Shaping an antibody against a single-stranded DNA-binding protein

The target is a single-stranded DNA-binding protein from the Terrabacteria group, a kind of protein that shields DNA while it is unwound.

Target sequence: MMNEVVLVGRLTKDPEVVTTENNKKRALITLAVPRKFKNVDGIYETDFIRIVLWNVIALNTKEYCKSGDLLGVKGRIQINSYKDSEENTHYSTDIIAEKITFLTSKKANDVQETIEEEE

Starting antibody variable domains: VH: QVQLQESGPGLVKPSETLSLTCSISGVSVDDALWSWIRQSPGKGLEWIGYIFDEVVTEYNPSLKSRLTISVDTSKNQFSLKITSVTAADTAVYYCASVKIVKGKLEDYWGQGTPVTVSS VL: EIVLTQSPATLSVSPGGRASLSCRASQSVSSYLSWYQQKPGQAPRLVIYGASSLATDISPRFSGSRSGTDFNLTISRMQSGDFAVYFCQQDLLLPWTFGQGTKLEIK

Structure prediction before any mutation:
Amino acid sequence: MMNEVVLVGRLTKDPEVVTTENNKKRALITLAVPRKFKNVDGIYETDFIRIVLWNVIALNTKEYCKSGDLLGVKGRIQINSYKDSEENTHYSTDIIAEKITFLTSKKANDVQETIEEEE
Amino acid sequence: QVQLQESGPGLVKPSETLSLTCSISGVSVDDALWSWIRQSPGKGLEWIGYIFDEVVTEYNPSLKSRLTISVDTSKNQFSLKITSVTAADTAVYYCASVKIVKGKLEDYWGQGTPVTVSS
Amino acid sequence: EIVLTQSPATLSVSPGGRASLSCRASQSVSSYLSWYQQKPGQAPRLVIYGASSLATDISPRFSGSRSGTDFNLTISRMQSGDFAVYFCQQDLLLPWTFGQGTKLEIK
């Protein structure tokens, strides 16, 4: 049996880590992954893929990564269900990171030099 | 500790296929993003493409229609094929990778293998 | 495709001196610019990444800076092992591209 997701993409925002009720560390990141094919208008669209990071993976990603950095992600798909207050069942599809490879890095002082030109 | 070594024929006839292998030791081929880069007197250093985790590939558009990069996990190797070669493909070919180790980028390169395309 | 233009093509510096190498990008690459050193018969070696961060085991005599699309590599107190060809490389946009190189030779 196999459940594997492999992605290479750029981080869209600086990671933020929260501590859950069970004292686990969690981060939600979004990776920008360009498609390898054009749409009907001849444009390469980008997928913005949300990934859930747990514990040491979350902490390392926050330590080593900033917005724009290139990451390699290996993970799995996880389906979760929950019921709302009206007893309706909802399903979510999550990508859970199992390994992250940090491929590029951006210095903090560059952010200050770039802000005046880009914002 | 991490070592990369290119191998393959040093002479390839025009219109045939250039085929190279990079042997990796000290780290698993599944643990990094692996690139092919070539160097010629006329064009300098040129990025050919990369592969991450056996399946995620990106190719230089100038070569894309002729390229295949693949992994053989049982041998801890990744390979390059360029079809329909011409004299313009004469170069020294490198396999390479970068990754963050202890908060800093480290690079790994093979020693380079010269390939000549000639009758 | 992002073109990186290095200058000068060749720079002669006395041992113990200071070298300054320039790389200009054809469009913004943010700080996703690296500097590589290559000695004759060897593969390139990373010296600076992220415009100004030292790679592992690289002397702090090397420093990098950015002003917009202009990048500089500075080497102080030149030693015999520093005379080599230096390449800048951007890894923001595919295809990743290199500059044409600056040869740093003994005066």

The site spans strands carrying Val6, Val8, Arg10, Lys74 and Thr101, a helix bearing Tyr64, and a loop running through Lys106. Antibody residues are marked HC (heavy chain) or LC (light chain), and unmarked residues are the target's. Numbering is sequential along each chain.

All structures and outcomes here are computed, not measured. Each trial edits the working design, the best so far, and is compared with it.

1. Would asparagine in place of HC Asp30, with aspartate in place of LC Ser30, tighten or loosen the grip? HC Asp30 makes a backbone hydrogen bond to Lys74, and LC Ser30 hydrogen-bonds to Lys106. Tighten it, the prediction says, and both edits stay. HC Asn30 only grazes Lys74, but LC Asp30 forms a salt bridge with Lys106, a charge pairing that plausibly explains the gain.

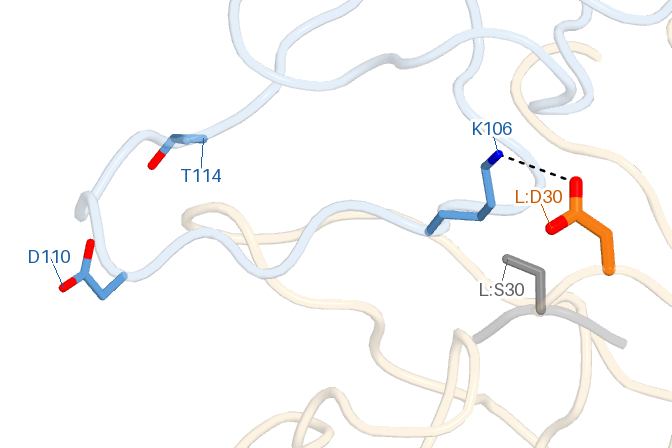
Aspartate in place of LC Ser30 near Lys106 and Asp110, with the old side chain gray, the new one orange and target residues blue. Throughout, dashed lines are the polar contacts of just the one model drawn; the text goes by what most predictions agree on, which may be fewer bonds.

2. What do phenylalanine in place of HC Tyr50 and arginine in place of HC Phe52 do to binding? The tyrosine brushes Val8, while HC Phe52 rests against Val6, Val8, Gly72, Lys74 and Thr101. Predicted binding weakens sharply, and both are dropped. No reliable binding arrangement emerges to inspect, though a charged arginine would seem ill suited to this largely nonpolar patch.

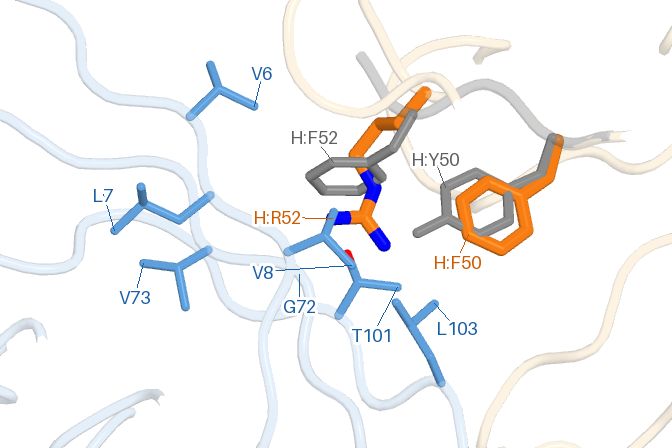
Arginine in place of HC Phe52 and phenylalanine in place of HC Tyr50, overlaid on the earlier pose near Val6, Val8 and Thr101.

3. Stronger, weaker or unchanged: where do glutamate in place of HC Asp53 and glutamine in place of HC Lys99 belong? The aspartate lies against Val6 and pairs with Lys74, close to the like-charged Glu4; HC Lys99 has no stable contact. Stronger, as modelled, so both join the working design. The longer HC Glu53 still touches Val6 and Lys74 but pairs with the target's Lys99, which also gains a backbone hydrogen bond with HC Asn30. HC Gln99 settles against Thr101. Shedding a positive charge near a lysine-rich surface may help too.

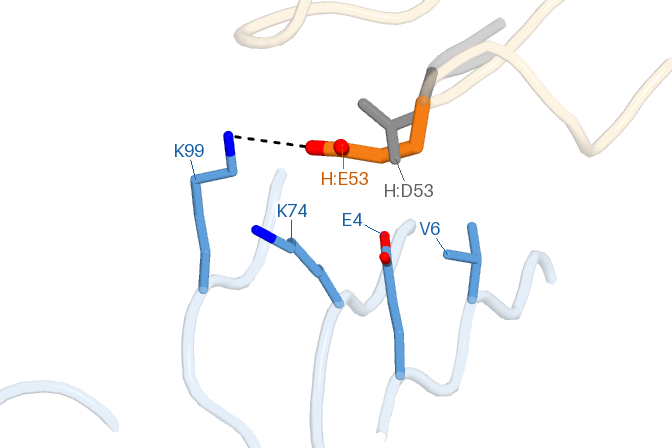
Glutamate in place of HC Asp53, with Glu4, Val6, Lys74 and Lys99.

4. Is a variant with glycine in place of HC Glu53 and valine in place of HC Glu58 a worse binder? HC Glu53 touches Val6, Lys74 and Lys99, whereas HC Glu58 only skims Lys36. Yes, it is predicted to be worse, and is set aside. The valine still skims Lys36, but glycine gives up the salt bridge and nearly all its packing, probably the costlier change. The HC Asn30 and HC Gln99 contacts also vanish.

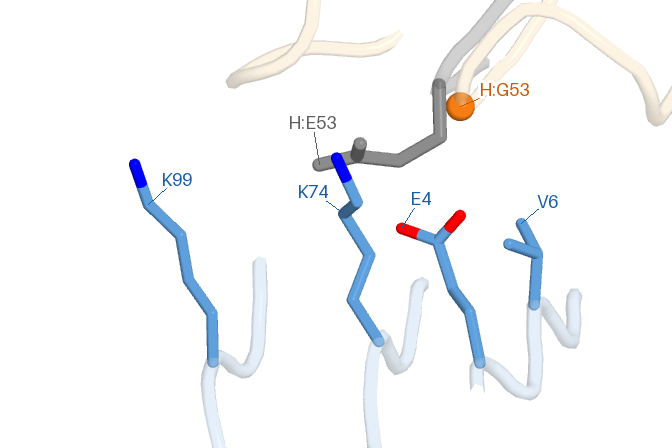
Glycine in place of HC Glu53, with Val6, Lys74 and Lys99.

5. Should tyrosine in place of HC Val55, with tryptophan in place of HC Ile100, count as a downgrade? The valine touches Val6; the isoleucine lies against Tyr64 and Phe102, sharing a backbone hydrogen bond with the latter. Yes, a predicted downgrade, so neither stays. Both rings keep the old packing partners and tryptophan adds Ser105, but the backbone bond disappears, as does HC Gln99's contact. Extra bulk may unseat the loops.

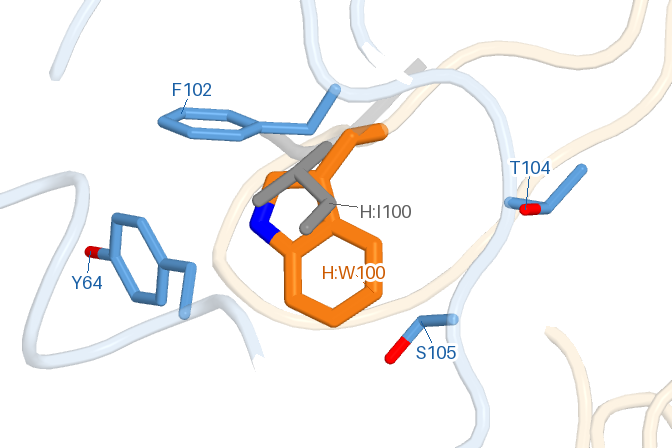
Tryptophan in place of HC Ile100, beside Tyr64, Phe102 and Ser105.

6. Would glutamate in place of LC Tyr32, plus asparagine in place of LC Ser52, tighten or loosen the hold? The tyrosine hydrogen-bonds to the Ser67–Asp69 backbone and Asp69's side chain, and nestles against Gly68, Asp69, Thr104 and Lys106. The serine has no lasting contact. The modelled hold loosens greatly, and both are discarded. LC Asn52 likewise finds no partner. LC Glu32 pairs with Arg10 and the antibody shifts, suggesting that one salt bridge cannot replace the tyrosine's network.

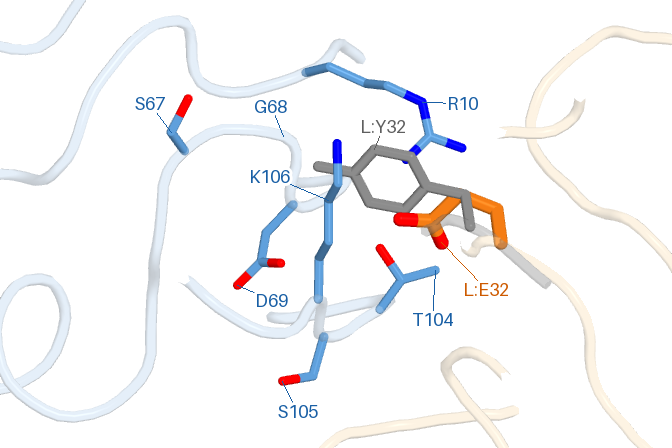
Glutamate in place of LC Tyr32, among Arg10, Gly68, Asp69 and Lys106.

7. How does binding respond to arginine in place of LC Tyr32 and histidine in place of LC Tyr49? The first tyrosine holds the network just described, and the second leans on Ser105. Computed binding becomes far weaker, and the working design stands. Arginine bonds to Gly68 and Asp69 but sits near the like-charged Arg10, while histidine scarcely reaches Ser105. LC Asp30 loses its salt bridge. Neither charge seems to substitute for the ring at LC position 32.

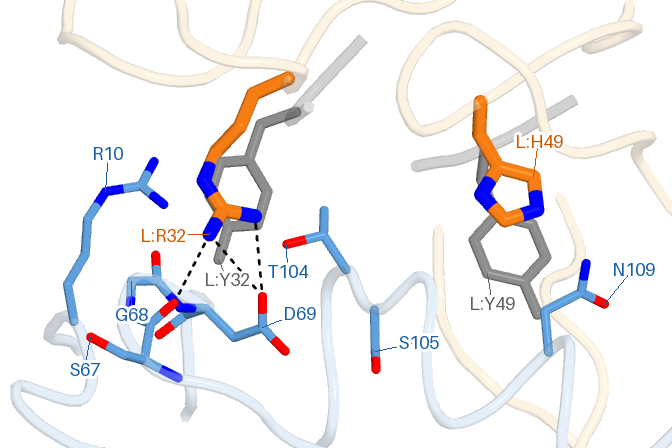
Arginine in place of LC Tyr32 and histidine in place of LC Tyr49, near Arg10, Asp69 and Ser105.

8. Do leucine in place of HC Phe52 and phenylalanine in place of LC Asp30 make a stronger, weaker or unchanged binder? HC Phe52 now covers Val6, Val8, Gly72, Val73 and Thr101, and the aspartate pairs with Lys106. A much weaker one is predicted, so both go. The complex is too uncertain to read contacts from. Leucine may be too small for the patch, but the edits also remove a charge pair, and either could be responsible.

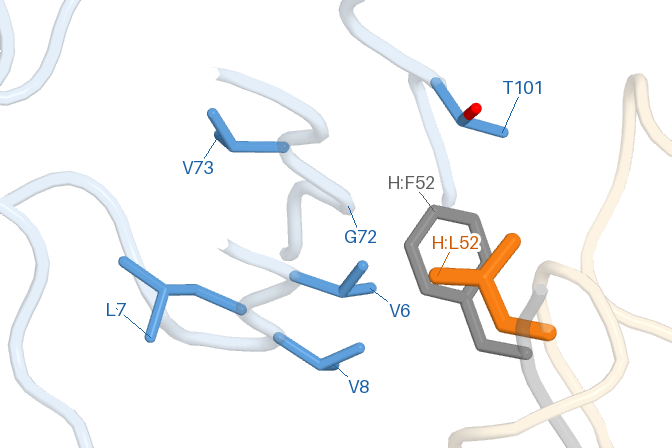
Leucine in place of HC Phe52, with Val6, Val8, Gly72 and Thr101.

9. Is binding worse with aspartate in place of HC Asn30 and asparagine in place of LC Ser53? HC Asn30 makes a backbone hydrogen bond to Lys99, and the serine touches Asn109. No, it is predicted to be about equivalent, and neither is adopted. Aspartate keeps the bond, presumably because a backbone contact depends little on the side chain. LC Asn53 simply touches Ala108 instead.

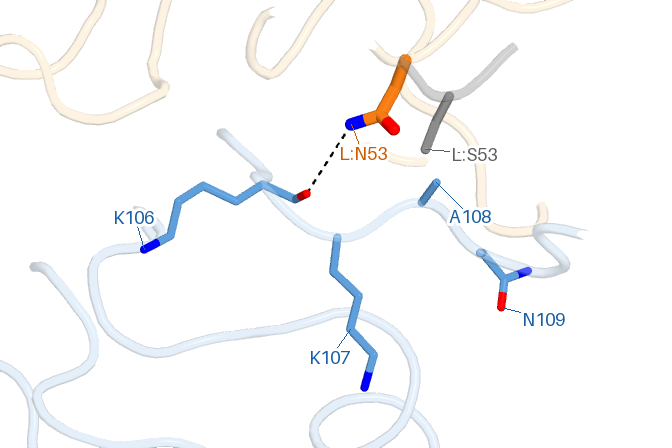
Asparagine in place of LC Ser53, beside Ala108 and Asn109.

10. Is tryptophan in place of HC Leu105, with lysine in place of LC Gly50, a step down? The leucine grazes Phe102 through Thr104, and the glycine grazes Ser105 and Lys106. Yes, a large predicted step down, and both are rejected. Tryptophan packs along Phe102 through Ser105 and hydrogen-bonds to Ser105's backbone; lysine pairs with Asp69 but approaches Lys66. Meanwhile, HC Ile100's backbone bond, HC Gln99's contact and LC Asp30's salt bridge vanish. The larger side chains apparently crowd out more useful interactions.

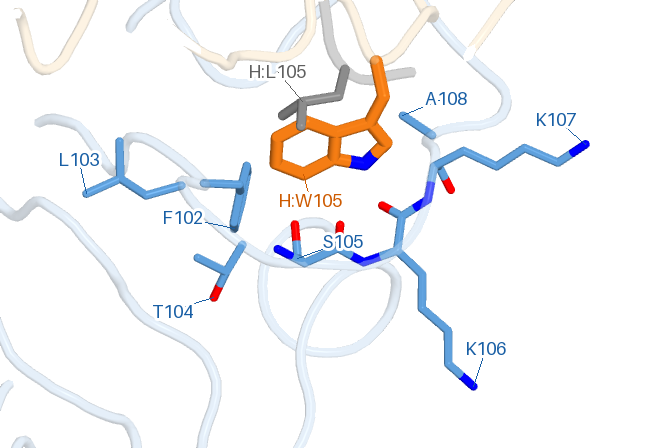
Tryptophan in place of HC Leu105, along Phe102, Leu103, Thr104 and Ser105.

11. Would phenylalanine in place of LC Leu54 and methionine in place of LC Asp91 tighten or loosen the grip? The leucine brushes Asn109 and Val111; the aspartate touches Thr104 and makes a backbone hydrogen bond to Arg10. The predicted grip tightens greatly, and both are carried forward. Methionine keeps the same partners and phenylalanine merely brushes Asn109 and Gln112, so the contacts do not explain the gain. Perhaps an uncharged side chain is easier to bury against Thr104.

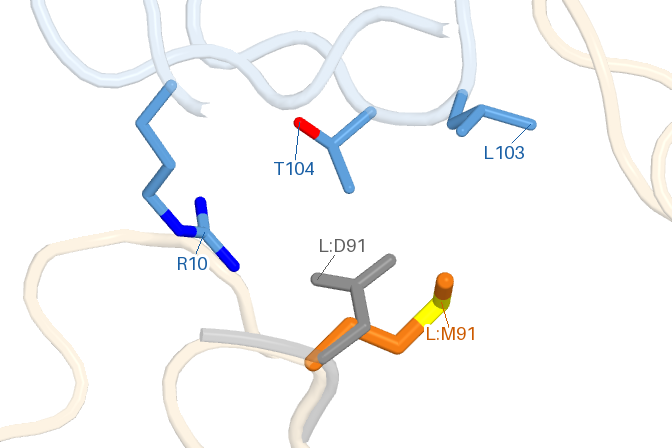
Methionine in place of LC Asp91, with Arg10, Leu103 and Thr104.

12. What happens to binding with aspartate in place of HC Asn30 and methionine in place of HC Gln99? The asparagine bonds through backbone to the target's Lys99, and the glutamine rests on Thr101. Modelled binding weakens severely, so neither is kept. Aspartate retains its bond, but methionine finds no stable partner and neighboring HC Ile100 loses its backbone bond to Phe102. Since the aspartate was tolerated in trial 9, methionine is the likelier cause.

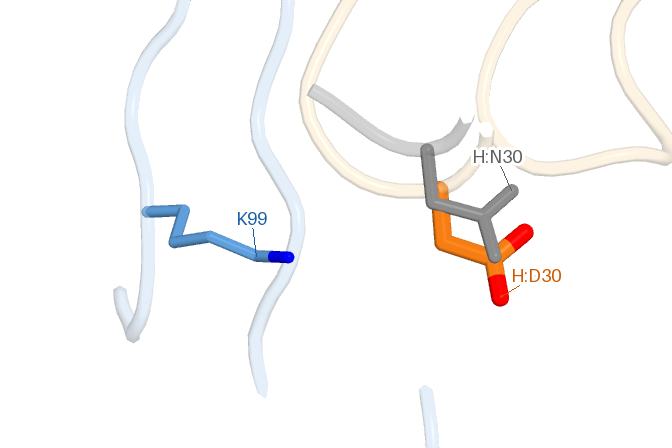
Aspartate in place of HC Asn30, beside the target's Lys99.

13. Which bin fits tryptophan in place of HC Asp31 with histidine in place of HC Tyr50: stronger, weaker or no change? The aspartate pairs with Lys99, and the tyrosine now rests on Val8. Essentially no change is predicted, and the working design stays. Tryptophan only skims Lys99 and Thr101, and histidine loses touch with the target. Both original contacts seem dispensable, perhaps because HC Glu53 and HC Phe52 also engage Lys99 and Val8.

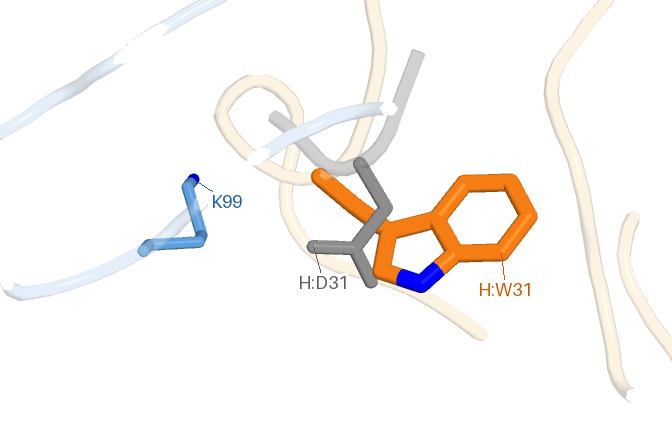
Tryptophan in place of HC Asp31, next to Lys99.

14. Does a variant with leucine in place of HC Ile100 and glutamate in place of HC Lys104 bind worse? The isoleucine contacts Tyr64 and Phe102, while the lysine hardly reaches Asn109. No, predicted binding is comparable, and the edits are left out. Leucine preserves both the packing and the backbone bond, probably because it matches isoleucine in size. The glutamate makes no lasting contact.

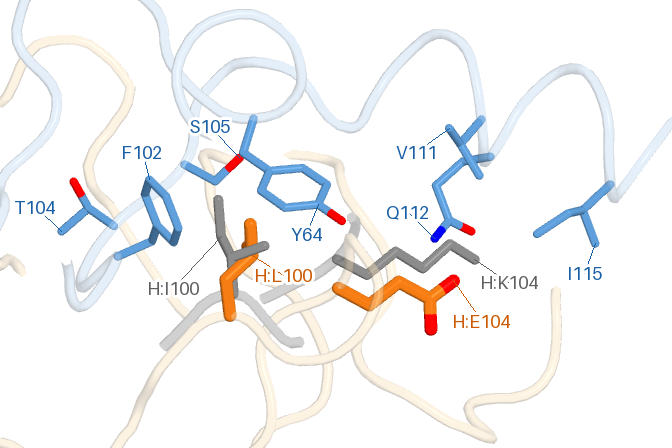
Leucine in place of HC Ile100 and glutamate in place of HC Lys104, near Tyr64, Phe102 and Gln112.

15. Should valine in place of HC Phe52, with tyrosine in place of LC Leu92, be considered a downgrade? The phenylalanine spans the patch around Val6 and Val8, and the leucine makes a backbone hydrogen bond to Arg10. Yes, a steep predicted downgrade, and both are dropped. Tyrosine keeps that bond, but valine only grazes Val8, and the heavy chain loses contacts with Tyr64 and Thr101. Valine is probably too small to fill the ring's place.

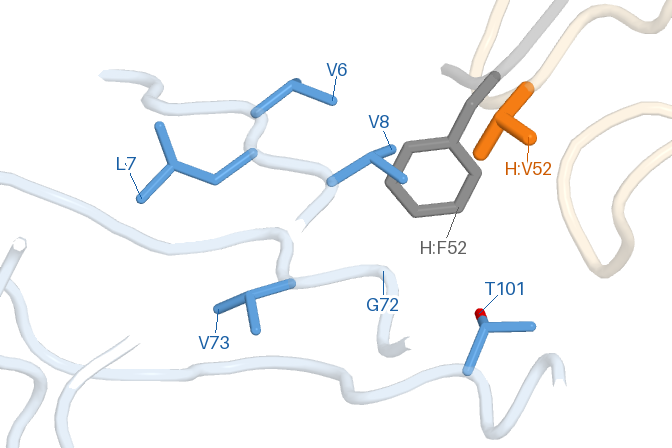
Valine in place of HC Phe52, facing Val6, Val8, Gly72 and Thr101.

The best design overall comes from trial 11 and is predicted to bind far better than the start. It carries HC Asn30, HC Glu53, HC Gln99, LC Asp30, LC Phe54 and LC Met91.

Final sequences: VH: QVQLQESGPGLVKPSETLSLTCSISGVSVNDALWSWIRQSPGKGLEWIGYIFEEVVTEYNPSLKSRLTISVDTSKNQFSLKITSVTAADTAVYYCASVQIVKGKLEDYWGQGTPVTVSS VL: EIVLTQSPATLSVSPGGRASLSCRASQSVDSYLSWYQQKPGQAPRLVIYGASSFATDISPRFSGSRSGTDFNLTISRMQSGDFAVYFCQQMLLLPWTFGQGTKLEIK

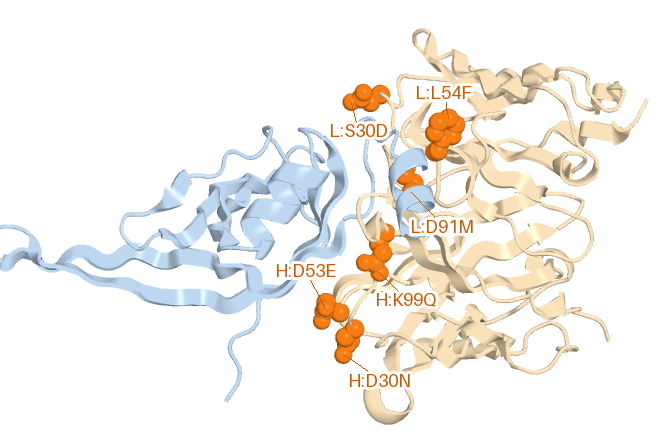
The final complex, with the target pale blue, the antibody pale orange and side chains that differ from the start as orange spheres.

What does this target want? Edits came in pairs, so individual credit is tentative, but the predictions favor two aromatic anchors: HC Phe52 on the nonpolar patch around Val6 and Val8, and LC Tyr32 packing and hydrogen-bonding at Gly68 and Asp69. They favor acids at HC 53 and LC 30 to meet Lys99 and Lys106, glutamine at HC 99 against Thr101, and isoleucine or leucine at HC 100 against Tyr64 and Phe102. LC Met91 and LC Phe54 are best kept together.

The predictions argue against shrinking or charging either anchor, and against bulky additions along Phe102 through Ser105, where new contacts come at the expense of existing ones, notably HC Ile100's backbone bond to Phe102.